Researcher: What is the target, and what are we starting from?

Modeller: The target is the hydrogenase maturation factor HypA from Enterobacteriaceae, a protein that helps deliver nickel to hydrogenases. The binder is an antibody Fv, a VH paired with a VL, each numbered sequentially from its own first residue. Structures and outcomes alike are computed: what we discuss is how binding is predicted to change, and nobody has measured it.

Target sequence: MHELSLAFSVVELLEEQSKSQTFKRVTDVWIDIGALACIEPQALESGLRSASQGTLAQGARFHLRTQPASAWCFECQQPFSTPHHRGDCPRCGSHQIQVAKGDEMRLKEIAVE

Starting design: VH: QVQLVQSGAEVKKPGSSVKVSCKASGGSIRGAELSWVRQAPGQGLEWMGWIMPIIRDKNYAQKFQGRVIITADESSNTAYMELNSLKSEDTAVYYCAKNKNGFTGNVIRIPGFAIDIWGQGTMVTVSS VL: DIVLTQTPLSLPVSLGDQASISCRSSQSVLYNDLGTYLHWYLQKPGQSPKLLIYKVSERYSGVPDRFSGSGSGTDFTLKISRVEAEDLGVYFCSQGTYDDPGTFGAGTKLELK

Folding the sequences together gives this model.
Amino acid sequence: MHELSLAFSVVELLEEQSKSQTFKRVTDVWIDIGALACIEPQALESGLRSASQGTLAQGARFHLRTQPASAWCFECQQPFSTPHHRGDCPRCGSHQIQVAKGDEMRLKEIAVE
Amino acid sequence: QVQLVQSGAEVKKPGSSVKVSCKASGGSIRGAELSWVRQAPGQGLEWMGWIMPIIRDKNYAQKFQGRVIITADESSNTAYMELNSLKSEDTAVYYCAKNKNGFTGNVIRIPGFAIDIWGQGTMVTVSS
Amino acid sequence: DIVLTQTPLSLPVSLGDQASISCRSSQSVLYNDLGTYLHWYLQKPGQSPKLLIYKVSERYSGVPDRFSGSGSGTDFTLKISRVEAEDLGVYFCSQGTYDDPGTFGAGTKLELK
């Protein structure tokens, strides 16, 4: 459900772009999925193929790539890579961290005709 | 053409928060990439972050991590930037702006491009 | 964390002069085969910035052809072939990729002698 809803939003964006930019078909879509985004890549890919049926994106190749998350340590004032929503700074052990990247899906680019 | 109209000037005390609105007309914010950029008096421009509401994607500059919140309300066609824990160094004009989609041959890149439409700016003064 | 260094910081001119403004990046701003994301803005006194040139050399709609951009690698130049009164103000270069919010140069003030 979550992945299918996102897939419909992506297809909606593609259709809006086609109206403003006059292309007729989408051939490729590149999407980054943050490791902490709570998005199952196979479910999203299946949703994208389903949502794209009968649209300008029918038959498009969907390039899904997981991205590592990063967090900011307020004690060190430096970023670090993290595979988890929470944890300690690996440099200093501080709990004063915040996830900075990798907790959302990101549409990177599309190829069109 | 899209137009961006921002909320009025604000005077704030240190430690408080400000929330600037940016209402779009002539186009929907849903499929747009919207940036927030600030300019301290007599200084250059500083990119704070961006949002793309349709896919709920956003990105913040490291300097503003933990203090800035960028949101969009599609029903009112309005974006917001909230900056918390204000300091006197946050005195600046704050701009909302729409990014131009990049186009190279048959490829369209969606986030992270040049800014082609700017709001009028909102002066935020932080003083005791 | 790409630093853009503009030179000069102030450029006094007479109307009709040719003007040249430099922007140097601390590292390459080329993104794969999709282009170099280096842009130029003009901010007139009391106004919002306006886009002049995007992706090194592409003039934005309505920008006169007396403005031209060039450069590669880390060195970029904005040229004005004949300065007019409406060209006075502060010029900023900027860079941005789809992974991070961009950065701006410190600005070059084009002003009358």

Researcher: How does the starting design sit?

Modeller: In the model, VH does most of the work. Its third loop lies along a target strand, with backbone hydrogen bonds from Asn106, Ile108 and Ile110 to the target's Val112, Ile110 and Lys108. Its second loop covers Arg106 and a greasy patch including Val10 and Leu13, while VH Arg30 forms a salt bridge with Glu12 on a target helix. VL adds acidic residues, Asp99 and Asp100, near the target's Lys108 and Lys101.

Researcher: The first step is VH Asn106Phe, in the third loop. Asn106 pairs backbone to backbone with the target's Val112 and also rests against it. What does a large aromatic do there?

Modeller: The substitution is predicted to diminish binding, so the starting design remains the running best. Phe106 has no reliably modelled placement, so its contacts can't be read. Its bulk may simply suit this spot poorly.

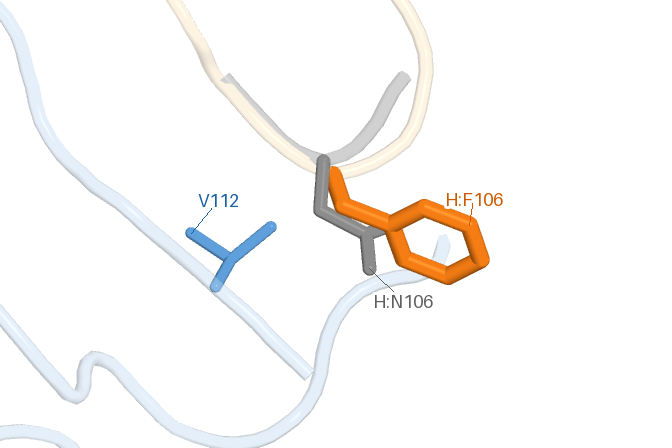
VH Asn106Phe, with the old side chain in gray, the new one in orange and the target's Val112 in blue. Dashes in these pictures mark polar contacts in a single prediction; some don't hold up in repeat predictions, and the text doesn't count them.

Researcher: Next, two substitutions together: VH Asp57Pro and VL Asp100Glu. Asp57 contacts the target's Arg106 and forms a salt bridge with it; VL Asp100 has a salt bridge with Lys101.

Modeller: Predicted binding stays about level, and neither is carried forward. Pro57 still contacts Arg106 but loses the charge pairing, and VL Glu100 makes only slight contact with Lys101. New contacts appear elsewhere, including VH Met52 against Leu13, and these perhaps compensate. The two effects can't be separated.

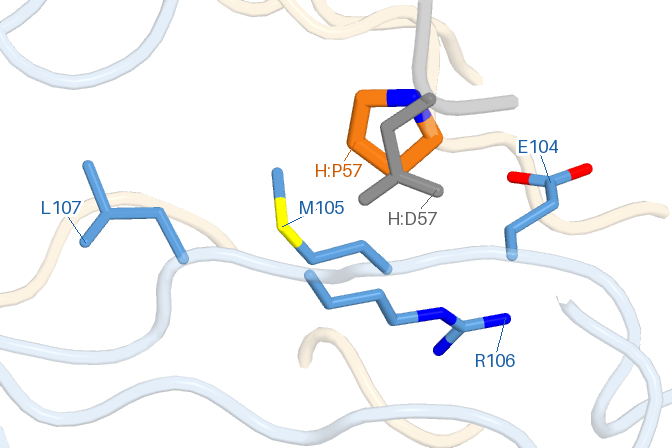
VH Asp57Pro, shown with the target's Glu104, Met105, Arg106 and Leu107.

Researcher: The following step is VH Asn59Asp, in the second loop. Asn59 only grazes the target's Lys101 and Arg106. Does a negative charge help between two positive ones?

Modeller: It makes no real difference to predicted binding, and Asn59 stays. Asp59 does form salt bridges with both Lys101 and Arg106, but VH Trp50 loses its packing on Arg106. The gain and the loss may roughly cancel.

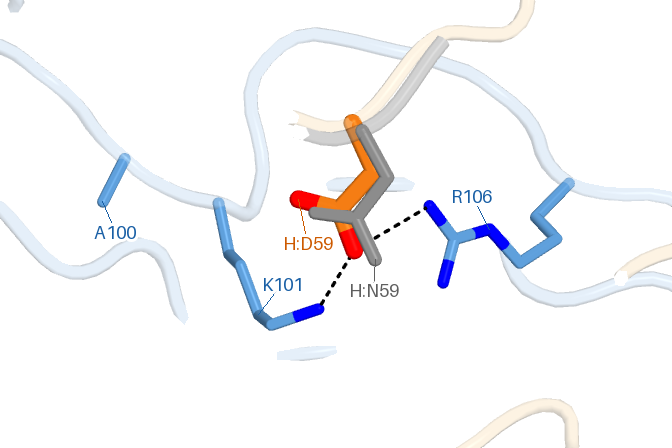
VH Asn59Asp, shown with the target's Ala100, Lys101 and Arg106.

Researcher: Now VH Ile55Leu, also in the second loop. Ile55 sits against the target's Val10, Met105 and Leu107. The two side chains are the same size and equally greasy, differing only in where they branch.

Modeller: This one is predicted to boost binding, and Leu55 joins the running best. It keeps Val10 and Leu107 and exchanges Met105 for Leu13. VH Gly66 loses a backbone hydrogen bond to Gln98, yet the prediction still improves. Perhaps leucine's shape fits this greasy patch better.

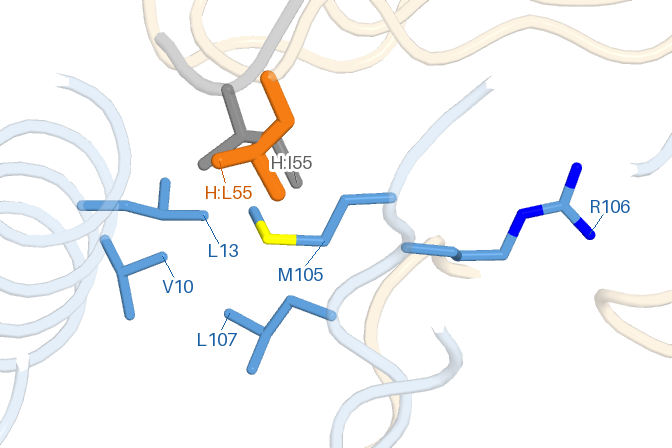
VH Ile55Leu, shown with the target's Val10, Leu13, Met105, Arg106 and Leu107.

Researcher: Its neighbour comes next: VH Ile54Trp. Ile54 touches the target's Ser9, Glu12 and Leu13.

Modeller: The substitution is predicted to destabilize the complex, so Ile54 stays. Trp54 keeps Ser9 and Leu13 but loses Glu12. Nearby, VH Leu55 leaves Leu13 and VH Ile110 leaves Gln17. The larger ring system probably crowds its neighbours.

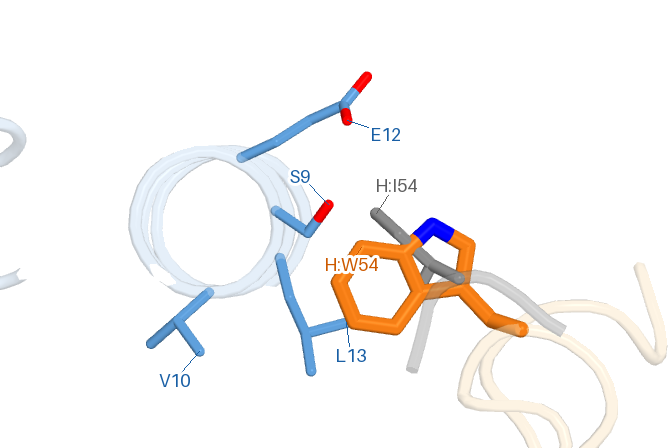
VH Ile54Trp, shown with the target's Ser9, Val10, Glu12 and Leu13.

Researcher: Then VH Arg30Asp, in the first loop. Arg30 holds the salt bridge with the target's Glu12, and this reverses its charge.

Modeller: Binding is predicted to diminish, and Arg30 is kept. Asp30 now lies near Glu12 with the same negative charge, so repulsion likely replaces attraction.

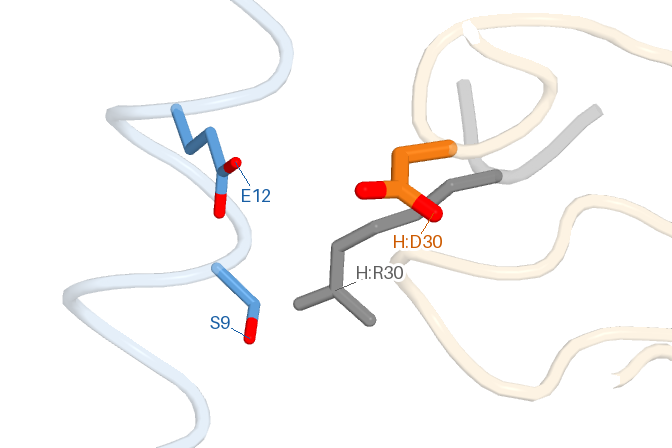
VH Arg30Asp, shown with the target's Ser9 and Glu12.

Researcher: The next step moves to the first loop of VL: Tyr31Gly. Tyr31 has no steady contact with the target, and glycine removes the whole side chain.

Modeller: The substitution is predicted to stabilize the complex, and VL Gly31 enters the running best. It makes no steady contact either; the changes are in VH. Lys58 gains a salt bridge with the target's Asp103, Asn59 packs on Lys101, and Leu55 shifts from Leu13 and Leu107 onto Ser9. These contacts don't clearly explain why removing the tyrosine helps.

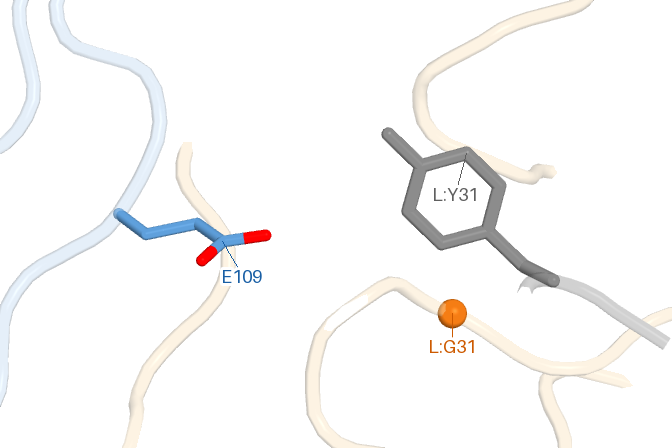
VL Tyr31Gly, shown with the target's Glu109.

Researcher: Back to VH position 55, with Leu55Lys. In the running best, Leu55 contacts the target's Ser9 and Met105. Can a long, charged chain replace it?

Modeller: Binding is predicted to diminish sharply, and Leu55 stays. Lys55 can't be placed with confidence. Burying a charge against a largely greasy surface is probably costly.

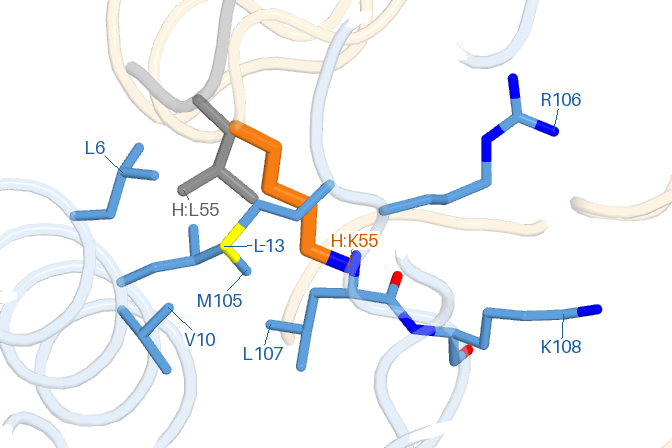
VH Leu55Lys, laid onto the earlier design's pose, with the target's Leu6, Val10, Leu13, Met105, Arg106, Leu107 and Lys108.

Researcher: Two more substitutions arrive together, in the third loop of VH: Arg109Lys and Ile110Asp. Arg109 has a salt bridge with the target's Glu109. Ile110 packs on Gln17 and Leu107 and pairs through its backbone with Lys108.

Modeller: Together they are predicted to destabilize the complex severely, and both are dropped. Neither new residue has a dependable placement. Arg109Lys preserves the charge, whereas Ile110Asp puts a charge where a greasy side chain met Leu107, so the latter is the likelier culprit; the step doesn't prove it.

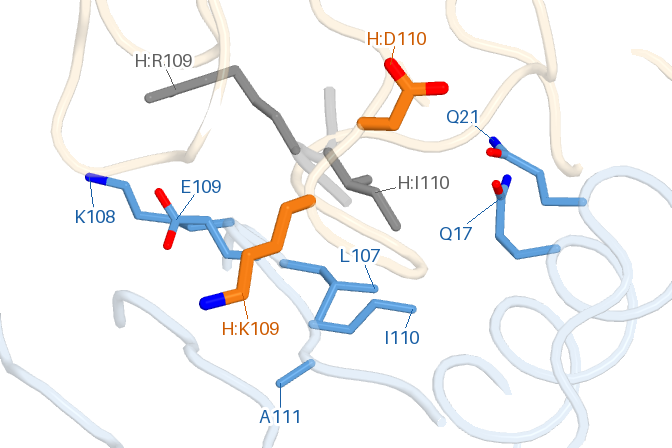
VH Arg109Lys and Ile110Asp, laid onto the earlier design's pose, with target residues including Gln17, Leu107, Lys108 and Glu109.

Researcher: VH position 30 returns with Arg30Tyr. The arginine still pairs with the target's Glu12, and tyrosine is neutral and aromatic.

Modeller: It is predicted to diminish binding by a wide margin, so Arg30 remains. Tyr30 finds no steady contact, and the salt bridge is gone. VH Leu55 regains Leu13 and Leu107, but VH Ile54 loses Ser9 and VL Asn32 loses a hydrogen bond to Glu109. Losing the positive charge opposite Glu12 is a likely cause, though it doesn't explain so large a drop.

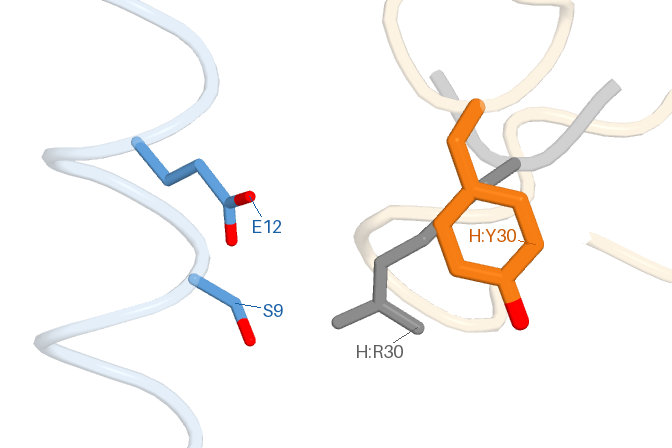
VH Arg30Tyr, shown with the target's Ser9 and Glu12.

Researcher: Next door is VH Gly31Tyr. Gly31 hardly reaches the target's Leu13.

Modeller: Here the substitution is predicted to boost binding, and Tyr31 is carried forward. It hydrogen-bonds to Glu12 and packs on Glu12, Leu13 and Glu16. VH Lys58 loses its salt bridge with Asp103, but the new helix contacts seem to outweigh that. Tyrosine suits a mixed surface, offering both an aromatic ring and a polar hydroxyl.

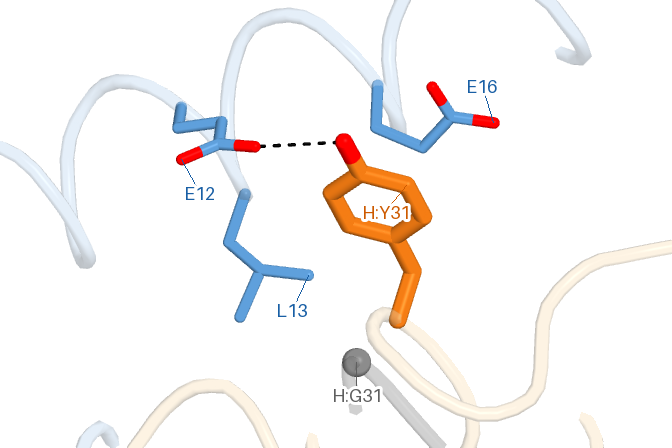
VH Gly31Tyr, shown with the target's Glu12, Leu13 and Glu16.

Researcher: In the third loop of VL, the step is Asp100Tyr. Asp100 makes a salt bridge with the target's Lys101.

Modeller: The complex is predicted to be destabilized, and Asp100 stays. Tyr100 has no steady contact with the target. VL Tyr98 gains Arg106, but VH Pro111 loses it. The missing negative charge near Lys101 probably matters.

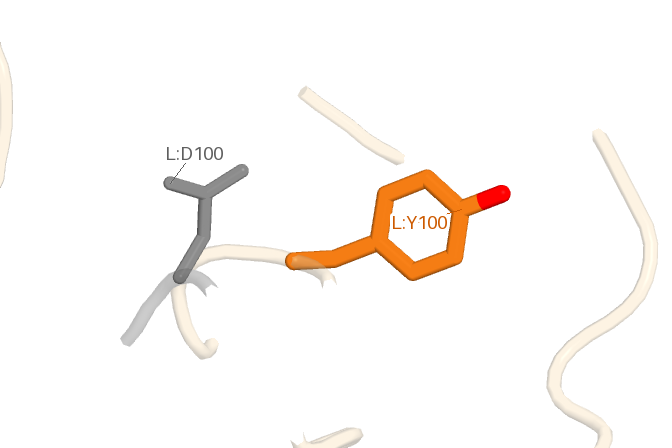
VL Asp100Tyr, with the old binder laid onto the new pose and no target residue close enough to be drawn.

Researcher: Another pair, in the third loop of VH: Val107Arg and Pro111Gly. Val107 packs on the target's Glu109, and Pro111 on Arg106 and Lys108.

Modeller: The pair is predicted to boost binding, and both enter the running best. Arg107 forms a salt bridge with Glu109 and packs on Trp30 and Ala111, while Gly111 has no steady contact. VH Tyr60 also gains Gln98 and Ala100, though VH Leu55 loses Val10 and Leu13. Arg107's opposite charge to Glu109 is a plausible contributor, but the step doesn't divide the credit.

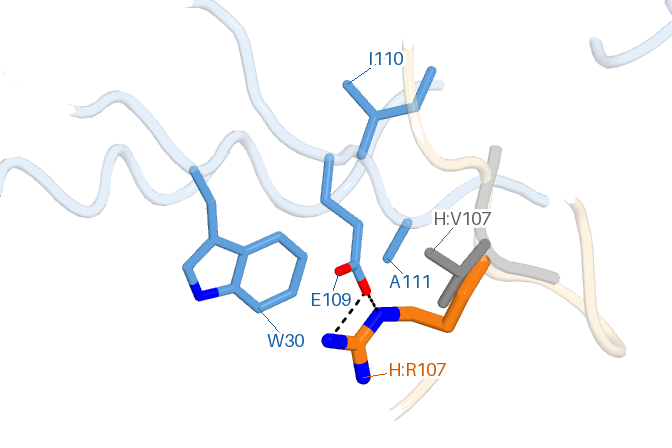
VH Val107Arg, shown with the target's Trp30, Glu109, Ile110 and Ala111.

Researcher: Then VL Asp99Ile. Asp99 has a salt bridge with the target's Lys108, but it also sits near Asp32, which shares its charge.

Modeller: Binding is predicted to diminish, and Asp99 is retained. Ile99 makes no steady contact. Losing the attraction to Lys108 likely costs more than escaping Asp32 returns.

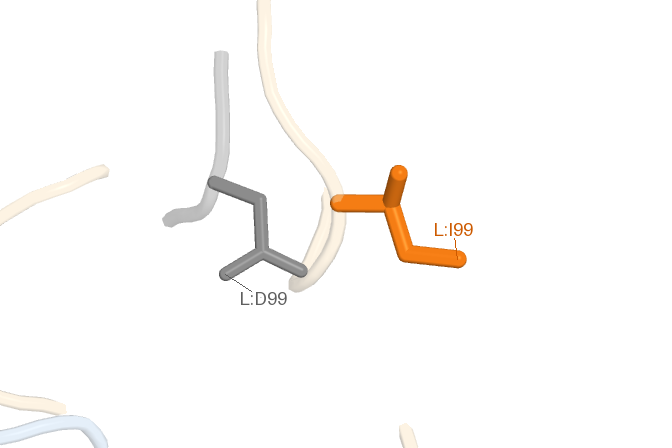
VL Asp99Ile, with the old binder laid onto the new pose and no target residue close enough to be drawn.

Researcher: Beside it, VL Tyr98Trp. Tyr98 packs on the target's Lys108.

Modeller: Predicted binding is essentially unchanged, and Tyr98 stays. Trp98 touches both Arg106 and Lys108, and VH Arg56 gains contact with Glu104. Either aromatic appears to serve.

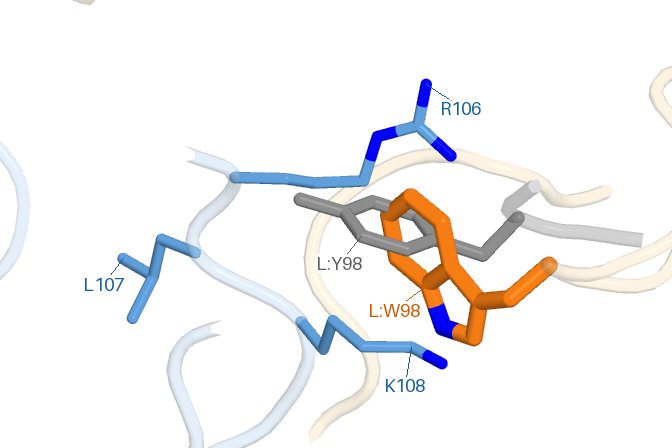
VL Tyr98Trp, shown with the target's Arg106, Leu107 and Lys108.

Researcher: The next substitution is VL Asp33Asn, in the first loop. Asp33 lies near the target's Glu109, negative beside negative.

Modeller: The prediction barely moves, and Asp33 is kept. Asn33 removes the like charge but makes no steady contact, and VH Arg56 gains a salt bridge with Glu104. The original repulsion may therefore be weak.

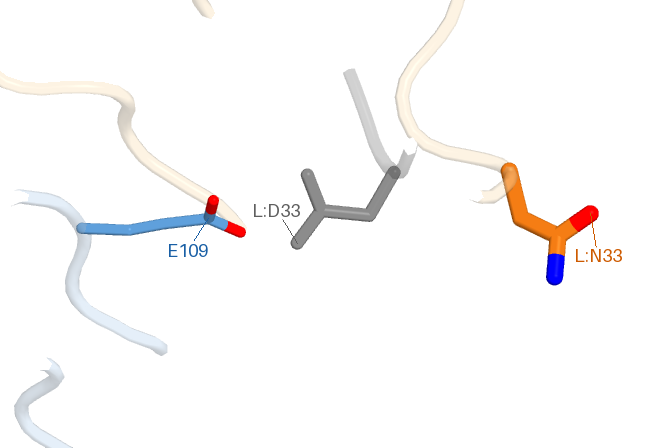
VL Asp33Asn, shown with the target's Glu109.

Researcher: And VH Arg109Met? In the running best, Arg109 packs on the target's Lys108 despite their shared positive charge.

Modeller: It leaves predicted binding about where it was, so Arg109 stays. Met109 only brushes Lys108 and Glu109. Relief from the like charge may offset the lost packing.

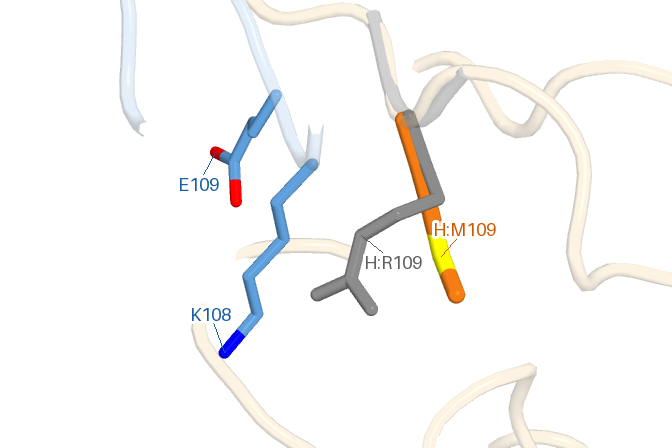
VH Arg109Met, shown with the target's Lys108 and Glu109.

Researcher: Where does that leave the design?

Modeller: The overall best carries VH Gly31Tyr, Ile55Leu, Val107Arg and Pro111Gly, plus VL Tyr31Gly. Its binding is predicted to be far stronger than the starting design's.

Final design: VH: QVQLVQSGAEVKKPGSSVKVSCKASGGSIRYAELSWVRQAPGQGLEWMGWIMPILRDKNYAQKFQGRVIITADESSNTAYMELNSLKSEDTAVYYCAKNKNGFTGNRIRIGGFAIDIWGQGTMVTVSS VL: DIVLTQTPLSLPVSLGDQASISCRSSQSVLGNDLGTYLHWYLQKPGQSPKLLIYKVSERYSGVPDRFSGSGSGTDFTLKISRVEAEDLGVYFCSQGTYDDPGTFGAGTKLELK

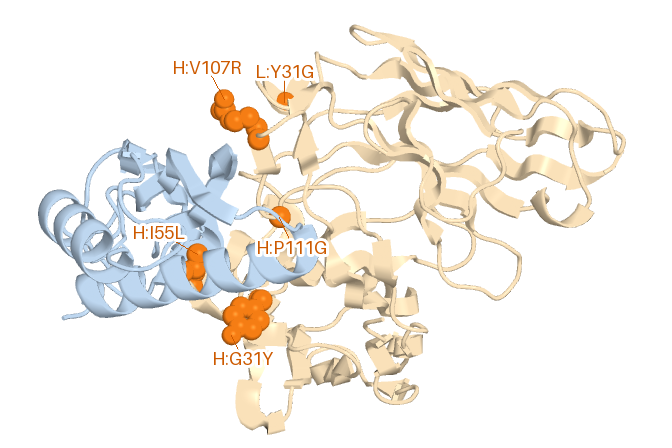
The whole final complex, with the target in pale blue, the binder in pale orange and the side chains that differ from the start as orange spheres.

Researcher: What, then, does this target want from a binder?

Modeller: The predictions favor a VH that meets both the helix and the strand. Opposite the helix, position 30 wants a positive charge for Glu12: both an acidic and a neutral aromatic replacement lose ground. Position 31 favors tyrosine, which combines packing with a hydrogen bond.

In the second loop, position 55 wants a greasy side chain, with leucine ahead of isoleucine and lysine strongly disfavored. Position 54 does better with isoleucine than with bulky tryptophan.

Along the strand, the third loop of VH keeps its backbone pairing at 106, 108 and 110 in the final model. Asparagine is preferred to phenylalanine at 106. A greasy residue at 110 looks sensible, but aspartate was only tried alongside another substitution. Arginine at 107 is promising near Glu109, with its credit shared with glycine at 111.

From VL, position 99 wants a negative charge for Lys108. An acid also looks preferable at 100, where tyrosine does worse, although the salt bridge seen earlier is not among the final model's contacts. Position 98 accepts either tyrosine or tryptophan.

What to avoid is a charge pressed into the greasy patch, an acid facing Glu12, or the loss of a well-placed salt bridge. Still, a new contact is no guarantee: VH Asn59Asp gains two salt bridges without a predicted benefit, and VL Tyr31Gly helps without touching the target.